Designing a minibinder for a DUF4259 domain-containing protein

The target is a DUF4259 domain-containing protein from the Terrabacteria group.

Target sequence: MGAWDIGSFDNDEALDWVFELEKVDDFSILENAFETVIDQKGDSPDATDCSIALCAAEVVASLLDNPASDVPDEVLEWIEDKPEPSTALIKIALKAIKVILDDSELKDLWLETDEYQDWVDNVNTLIENLTEE

Starting binder sequence: SNKSMSEEAAKRVVFFLLYLRANGKQKDANKIIAKKSEGELQSMIDAAEEELARVEATGDTSPRTEAYIKLIKILAVILKRAKRRKRAAAQ

Modelled complex:
């Protein structure tokens, strides 16, 4: 069984990261996830870092009241008492997503499957959830 | 925020949201939720909880029960966050 599925939260690395999210109160864990991918721009960011950044972006979307269908209960509980994300946080999330879609190990892995377009469609939905409202 | 909806209207919206979510249309569900006042969100939560109780009374532990629980959690978080924004703006 592959550890990867279309949804941003549909893998073991995402679930491990959500466990770490529960331990912190501020947005630094989100910022670090995005910066880790952005710092690898042009060097094919690895699939683990990309998967985590997509999860972090889904958390930002959830803070904007635009959760994914499969948002974990733990994320819903975590965001309940958090402030609105800043414009800067949203921009860095979108920048990380752009890097992932342009050139990344995660993209390369999905290109080897019959589900690449489904994955791209899911990522595009995430982008819409970050930019609408 | 003062605005609420009838029990019947709230139930219809809840059923439609469940339909949208079951069919992969979470984006459309989010848009409907975004247009609801705090009172309307509370009416929808109350309707969803009542329907969940009805389903649970039959001994049902199926995906239908889980869908109501998840929707209630989503609506509740959105309502609580809306209330926090209103308090922050008043300070």
């Amino acid at each position: 069984m592959g550890a990867w599925d279309i949804g941003s939260f549909d893998n073991d690395e995402a679930l491990d990261w959500v466990f770490e999210l529960e331990k912190v109160d501020d947005f630094s864990i989100l910022e670090n996830a995005f910066e880790t991918v952005i710092d690898q721009k042009g060097d094919s960011p690895d699939a683990t870092d990309c998967s985590i950044a997509l999860c972090a972006a889904e958390v930002v979307a959830s803070l904007l009241d635009n959760p994914a269908s499969d948002v974990p209960d733990e994320v819903l509980e975590w965001i309940e008492d958090k402030p609105e994300p800043s414009t800067a946080l949203i921009k860095i999330a979108l920048k990380a997503i752009k890097v992932i879609l342009d050139d990344s190990e995660l993209k390369d892995l999905w290109l080897e499957t019959d589900e690449y377009q489904d994955w791209v469609d899911n990522v595009n939905t995430l982008i819409e959830n970050l930019t609408e409202e | 925020s003062n605005k609420s909806m009838s029990e019947e209207a709230a139930k219809r919206v809840v059923f439609f949201l469940l339909y949208l979510r079951a069919n992969g249309k979470q984006k459309d569900a989010n848009k409907i939720i975004a247009k609801k006042s705090e009172g309307e969100l509370q009416s929808m939560i109350d309707a969803a909880e009542e329907e969940l109780a009805r389903v649970e009374a039959t001994g049902d532990t199926s995906p239908r029960t889980e869908a109501y629980i998840k929707l209630i959690k989503i609506l509740a978080v959105i309502l609580k966050r809306a209330k926090r924004r209103k308090r922050a703006a008043a300070q």

All structures and binding outcomes described here are computational predictions, and none has been measured.

1. The first mutant is K73W. Lys73, in the binder's fourth helix, lies against target Asp73 and forms a salt bridge with it. Modelling says the replacement weakens the interface relative to the starting design, which is retained. The tryptophan rests against target Asp73 and Leu76, but the added nonpolar contact apparently does not repay the loss of the charge pair.

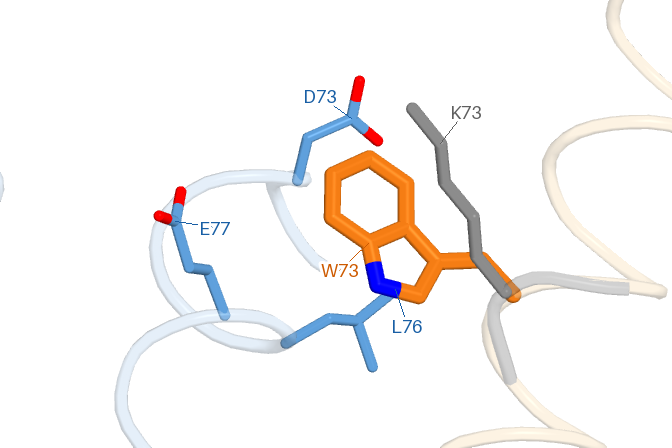
K73W beside target Asp73, Leu76 and Glu77, with the old side chain gray, the new one orange and target residues blue. Throughout, dashed lines are the polar contacts of just the one model drawn; a bond that most other predictions lack is treated as absent in the text.

2. Consider K80E, in the same helix, where binder Lys80 touches target Glu80 and pairs with its charge. Predicted binding stays about level, and the replacement is not adopted. The glutamate still touches target Glu80, now bringing like charges together. That this is tolerated suggests the original salt bridge contributes little, as is common for pairs exposed to water.

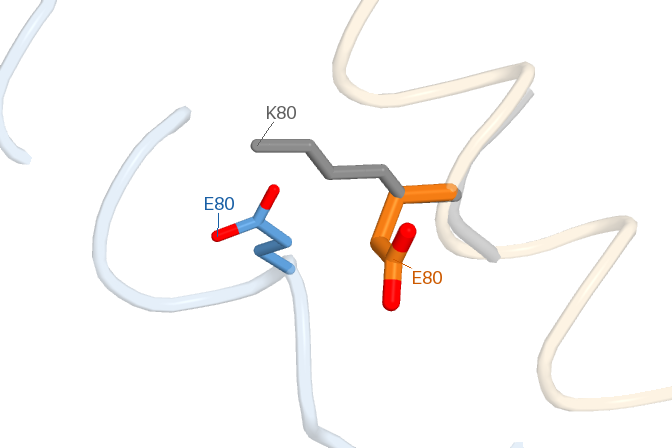
K80E beside target Glu80.

3. K73V replaces the binder lysine that pairs with target Asp73. With this mutant, binding is expected to fall far below that of the starting design. No reliable binding arrangement emerges. Valine is uncharged, short and a poor helix former, so it may cost both the salt bridge and some local stability.

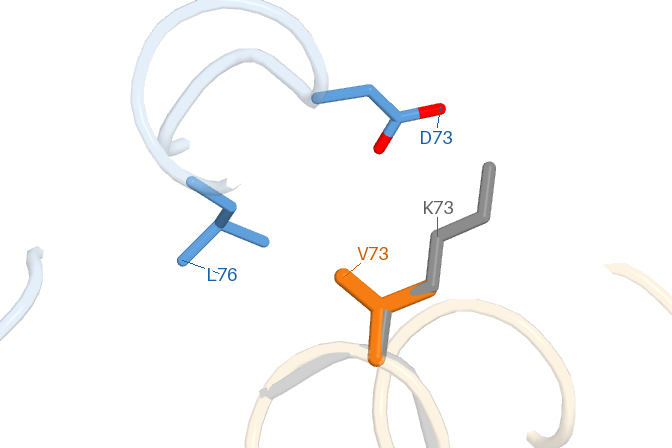
K73V superposed on the earlier design's pose, with target Asp73 and Leu76.

4. K3E+R85L alters two distant binder sites. Lys3, in a loop, has no lasting contact with the target, while Arg85, in the fourth helix, forms salt bridges with target Asp65 and Glu84. The prediction is a much stronger interface, and this mutant becomes the best design so far. Glu3 also stays clear of the target, and Leu85 only grazes target Glu84. Elsewhere, binder Arg21 moves its hydrogen bond from the backbone of target Ser69 to that of Asp65, and binder Gln26 leaves target Ala68 and Ser69 to touch Asn66 and hydrogen-bond to Asn129. The contacts at the replaced sites do not explain the gain, and neither replacement can be credited alone.

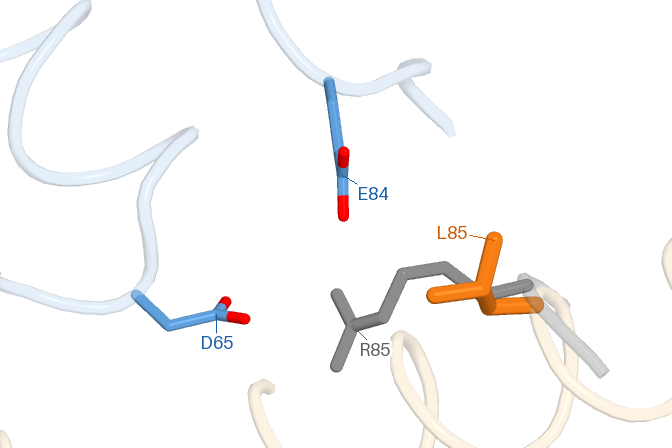
R85L beside target Asp65 and Glu84.

5. Next is R81H. Binder Arg81, in the fourth helix, hydrogen-bonds to the backbone of target Leu63, Ile79 and Lys82, lies against Leu63, Ile79 and Glu80, and now forms a salt bridge with Asp65. The replacement is predicted to hurt binding badly and is discarded. Histidine makes only a faint contact with target Asp65, although binder Leu85 settles against target Glu84. A short, mostly neutral ring probably cannot reach the several acceptors that arginine's guanidinium group serves at once.

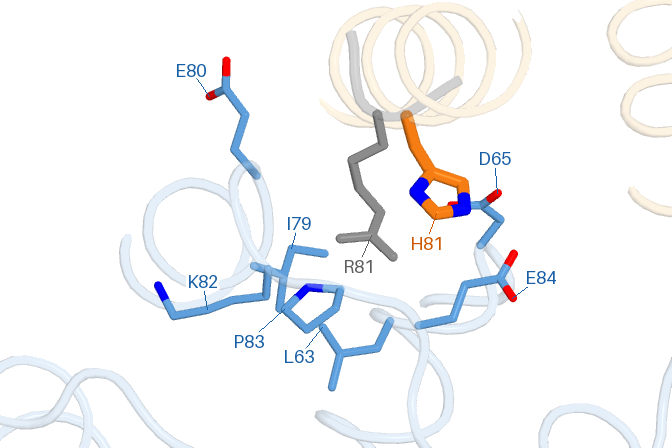
R81H among target Leu63, Asp65, Ile79, Glu80, Lys82, Pro83 and Glu84.

6. R21F+Q26L involves the binder's first and second helices. Arg21 hydrogen-bonds to the backbone of target Asp65, while Gln26 touches target Asn66 and hydrogen-bonds to Asn129. Binding is expected to decrease relative to the best design so far. Phe21 finds no stable partner, and Leu26 lies against target Asn66 and Pro67. Binder Lys27 gives up its contact with target Glu133 and gains a hydrogen bond to the backbone of Glu132. Neither new side chain can form the original hydrogen bonds, a likely cause, though their shares cannot be separated.

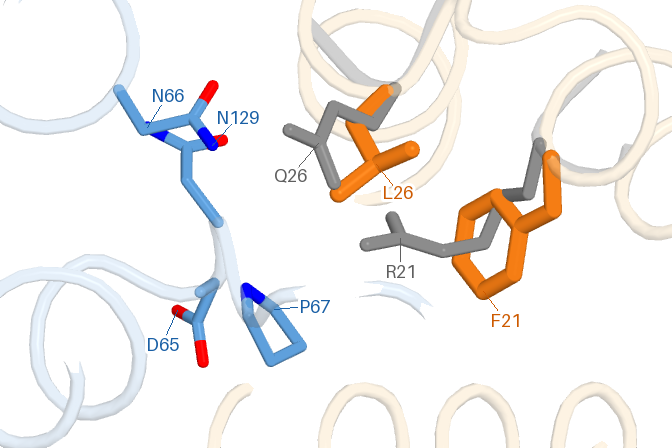
R21F+Q26L near target Asp65, Asn66, Pro67 and Asn129.

7. I78L exchanges one isomer for another in the binder's fourth helix, where Ile78 rests against target Asp65. Modelling indicates a severely weakened interface, so isoleucine stays. The mutant cannot be placed on the target with confidence. Since size and hydrophobicity are preserved, the position of the branch may matter, although the lone original contact hardly explains so large an effect.

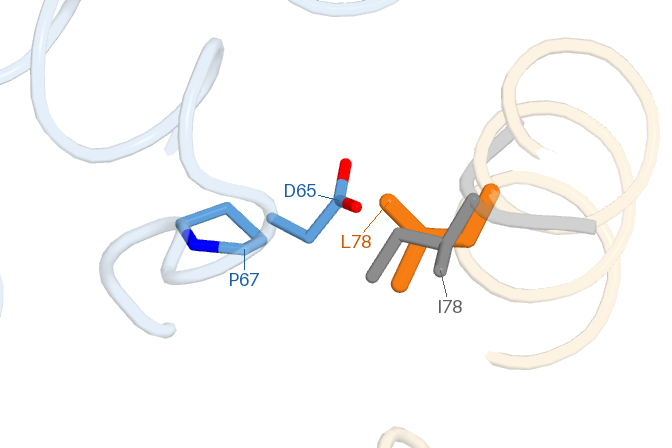
I78L superposed on the earlier design's pose, with target Asp65 and Pro67.

8. Take K27Y+K73W. Binder Lys27, in the second helix, hydrogen-bonds to the backbone of target Glu128 and Thr131 and touches Glu133, while binder Lys73 pairs with target Asp73. Predicted binding suffers greatly, and the pair is dropped. The binder adopts a different pose, with Tyr27 making no steady contact and Trp73 lying against target Val18, Phe19, Glu22 and Glu74. Losing two positive charges that face acidic regions plausibly undermines the original pose. K73W was already unfavorable in the starting design, but the effect of K27Y alone is unknown.

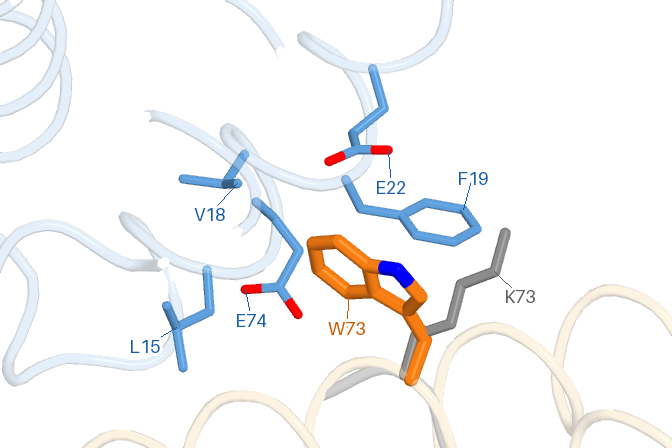
K73W with the old binder superposed on the new pose, beside target Leu15, Val18, Phe19, Glu22 and Glu74.

9. In N30E+K73G, the binder residues replaced are Asn30 of the second helix, which hydrogen-bonds to target Asn66 and the backbone of Asp65, and Lys73, the partner of target Asp73. Binding is expected to drop far below that of the best design so far. No dependable complex is obtained. Glutamate would put a negative charge near target Asp65 and lacks asparagine's hydrogen-bond donor, while glycine removes the salt bridge and tends to loosen a helix. Either or both could be responsible.

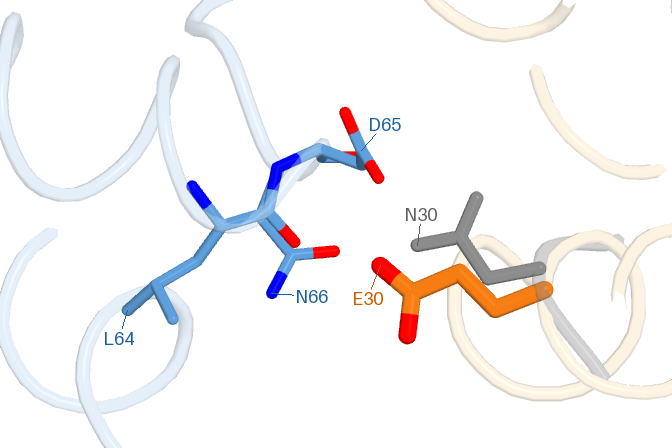
N30E superposed on the earlier design's pose, with target Leu64, Asp65 and Asn66.

10. K25L lies in a binder loop just before the second helix, where Lys25 has no persistent contact with the target. Modelling says it strengthens the interface, and it is carried forward with K3E+R85L as the best design so far. Leu25 makes no lasting contact either, so the contacts leave the gain unexplained. One possibility is an indirect effect on how the neighboring binder residues Gln26 and Lys27 are held.

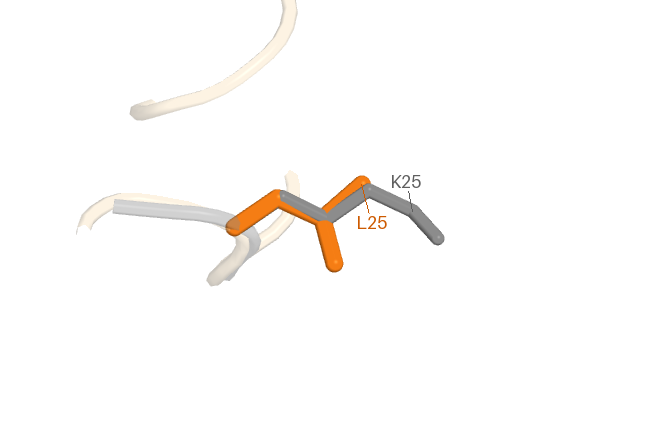
K25L, with no target residue close enough to be drawn.

11. Now consider K80R+R81L. Binder Lys80 touches target Glu80, and binder Arg81 bonds to the backbone of target Leu63, Ile79 and Lys82 and pairs with Asp65. The computed effect on binding is strongly harmful, and neither replacement is kept. The mutant has no convincing bound position. Leucine can make none of arginine's polar contacts, which makes R81L the likelier cause given the result for R81H, but this mutant does not isolate it.

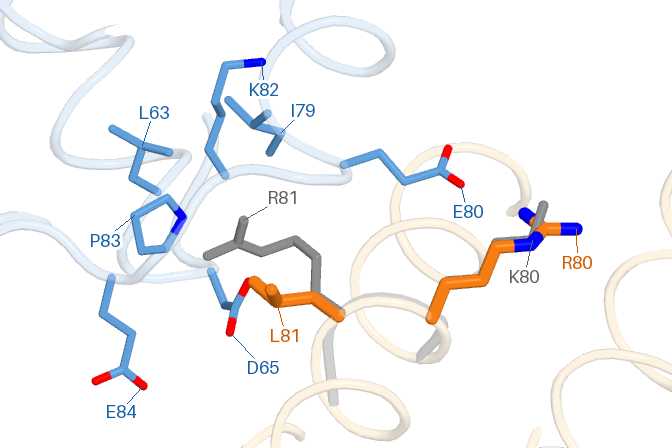
K80R+R81L superposed on the earlier design's pose, with target Leu63, Asp65, Ile79, Glu80, Lys82, Pro83 and Glu84.

12. R84K replaces an arginine in the binder's fourth helix that hydrogen-bonds to the backbone of target Glu80 and Lys82 and touches Asp81. Binding is expected to stay about level with the best design so far, which keeps its arginine. The lysine merely brushes target Glu80 and Asp81. The lost hydrogen bonds therefore seem dispensable, at least while the positive charge remains.

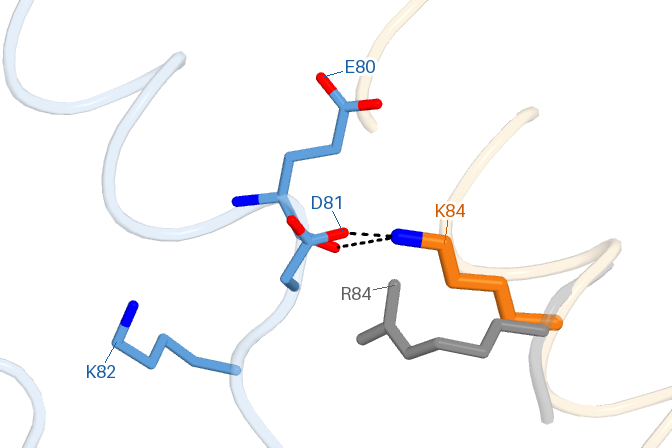
R84K beside target Glu80, Asp81 and Lys82.

13. I78L is now made in the design carrying K25L, where binder Ile78 still lies against target Asp65. The predicted interface is much weaker, and the replacement is rejected. Again no trustworthy pose results. The same response in two closely related designs supports a need for isoleucine's shape, whether for fitting the target or for packing within the binder.

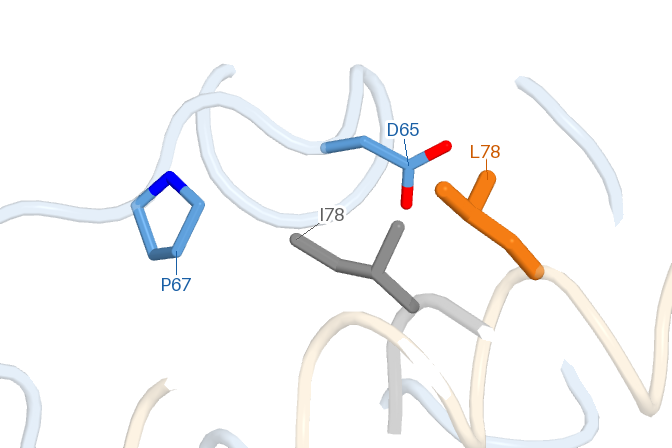
I78L superposed on the preceding best design's pose, with target Asp65 and Pro67.

14. Next comes R21Y, at the binder arginine that hydrogen-bonds to the backbone of target Asp65. It is predicted to hurt binding and is set aside. Tyr21 holds no stable contact. Binder Gln26 also loses its hydrogen bond to target Asn129 and binder Lys27 its contact with target Glu133, while binder Lys73 gains contact with target Asp73. As with phenylalanine earlier, an aromatic ring appears unable to stand in for this long, flexible donor, even with a hydroxyl group.

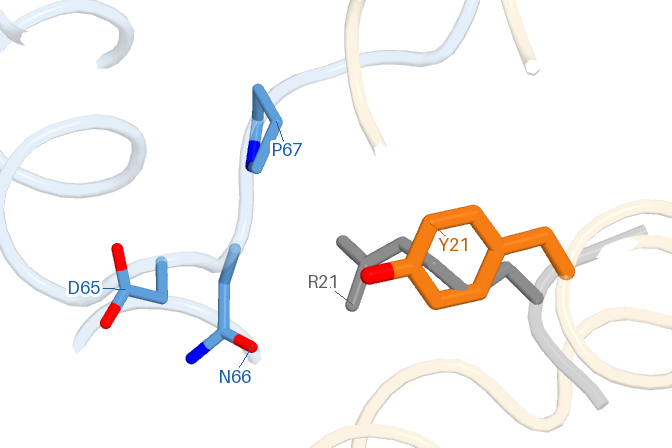
R21Y near target Asp65, Asn66 and Pro67.

15. L85R restores the starting residue where binder Leu85 only grazes target Glu84. Binding is expected to increase, and this mutant becomes the best design so far. Arg85 regains its salt bridges with target Asp65 and Glu84, which probably outweigh the hydrogen bond that binder Arg84 loses to the backbone of target Glu80. The result suggests that the earlier gain from K3E+R85L came despite the leucine, although K3E is never examined alone.

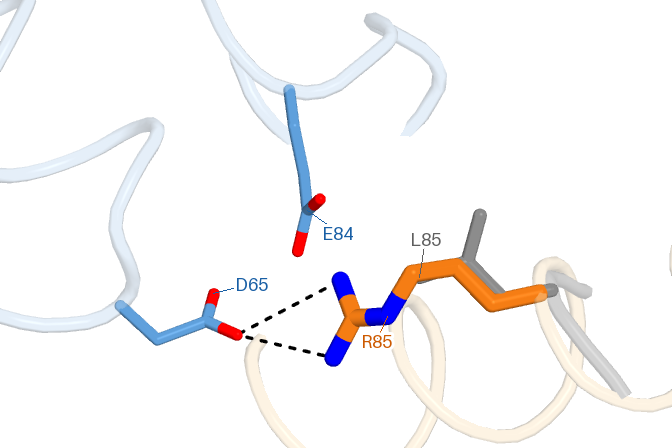
L85R beside target Asp65 and Glu84.

16. R81D reverses the charge of the binder residue that pairs with target Asp65 and bonds to the backbone of Leu63, Ile79 and Lys82. Modelling points to a far weaker interface, and arginine is retained. No credible bound arrangement is found. Aspartate is short, cannot donate those hydrogen bonds and would be repelled by the nearby acids, consistent with the histidine and leucine mutants in suggesting a need for reach and positive charge.

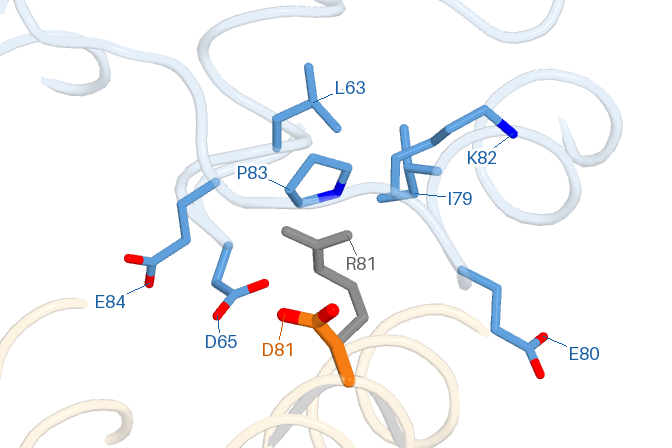
R81D superposed on the earlier design's pose, with target Leu63, Asp65, Ile79, Glu80, Lys82, Pro83 and Glu84.

The best design overall is mutant 15, which differs from the start only by K3E+K25L. Its interface is modelled with confidence, and it is predicted to bind far better than the starting design, although neither replaced residue makes steady contact with the target.

Final binder sequence: SNESMSEEAAKRVVFFLLYLRANGLQKDANKIIAKKSEGELQSMIDAAEEELARVEATGDTSPRTEAYIKLIKILAVILKRAKRRKRAAAQ

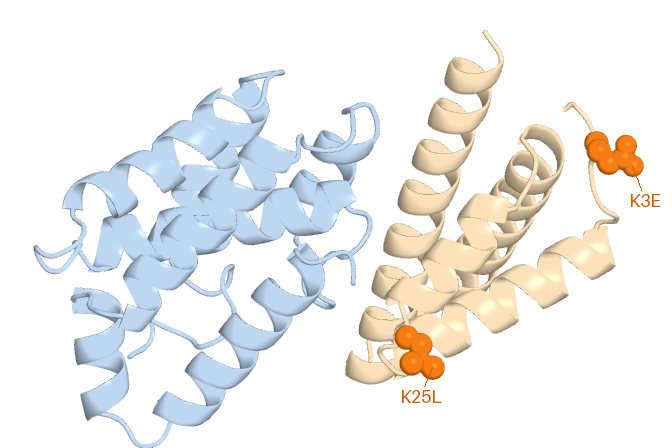
The final complex, with the target pale blue, the binder pale orange and the side chains that differ from the start as orange spheres.

The predictions favor a binder that meets this acidic surface with long, positively charged side chains, chiefly from the fourth helix. Binder Arg81 serves the target's Asp65 and the backbone of Leu63, Ile79 and Lys82, binder Arg85 bridges target Asp65 and Glu84, and binder Lys73 pairs with target Asp73. Between these charges, binder position 78 favors isoleucine over leucine. Binder Ile74 and Val77 supply nonpolar contact around target Leu76, and binder Lys70 engages target Val71 and Asp73, though these three were never varied.

From the first two helices, the predictions favor hydrogen-bond donors: Arg21 and Asn30 toward target Asp65 and Asn66, and Gln26 and Lys27 toward target Glu128, Asn129 and Thr131. Only Arg21 among them was replaced singly. Binder positions 80 and 84 tolerate glutamate and lysine respectively, and Glu3 and Leu25 are worth keeping. The changes to avoid are aromatic residues at binder position 21, uncharged residues at 73, leucine at 78 or 85, and shorter, neutral or acidic side chains at 81.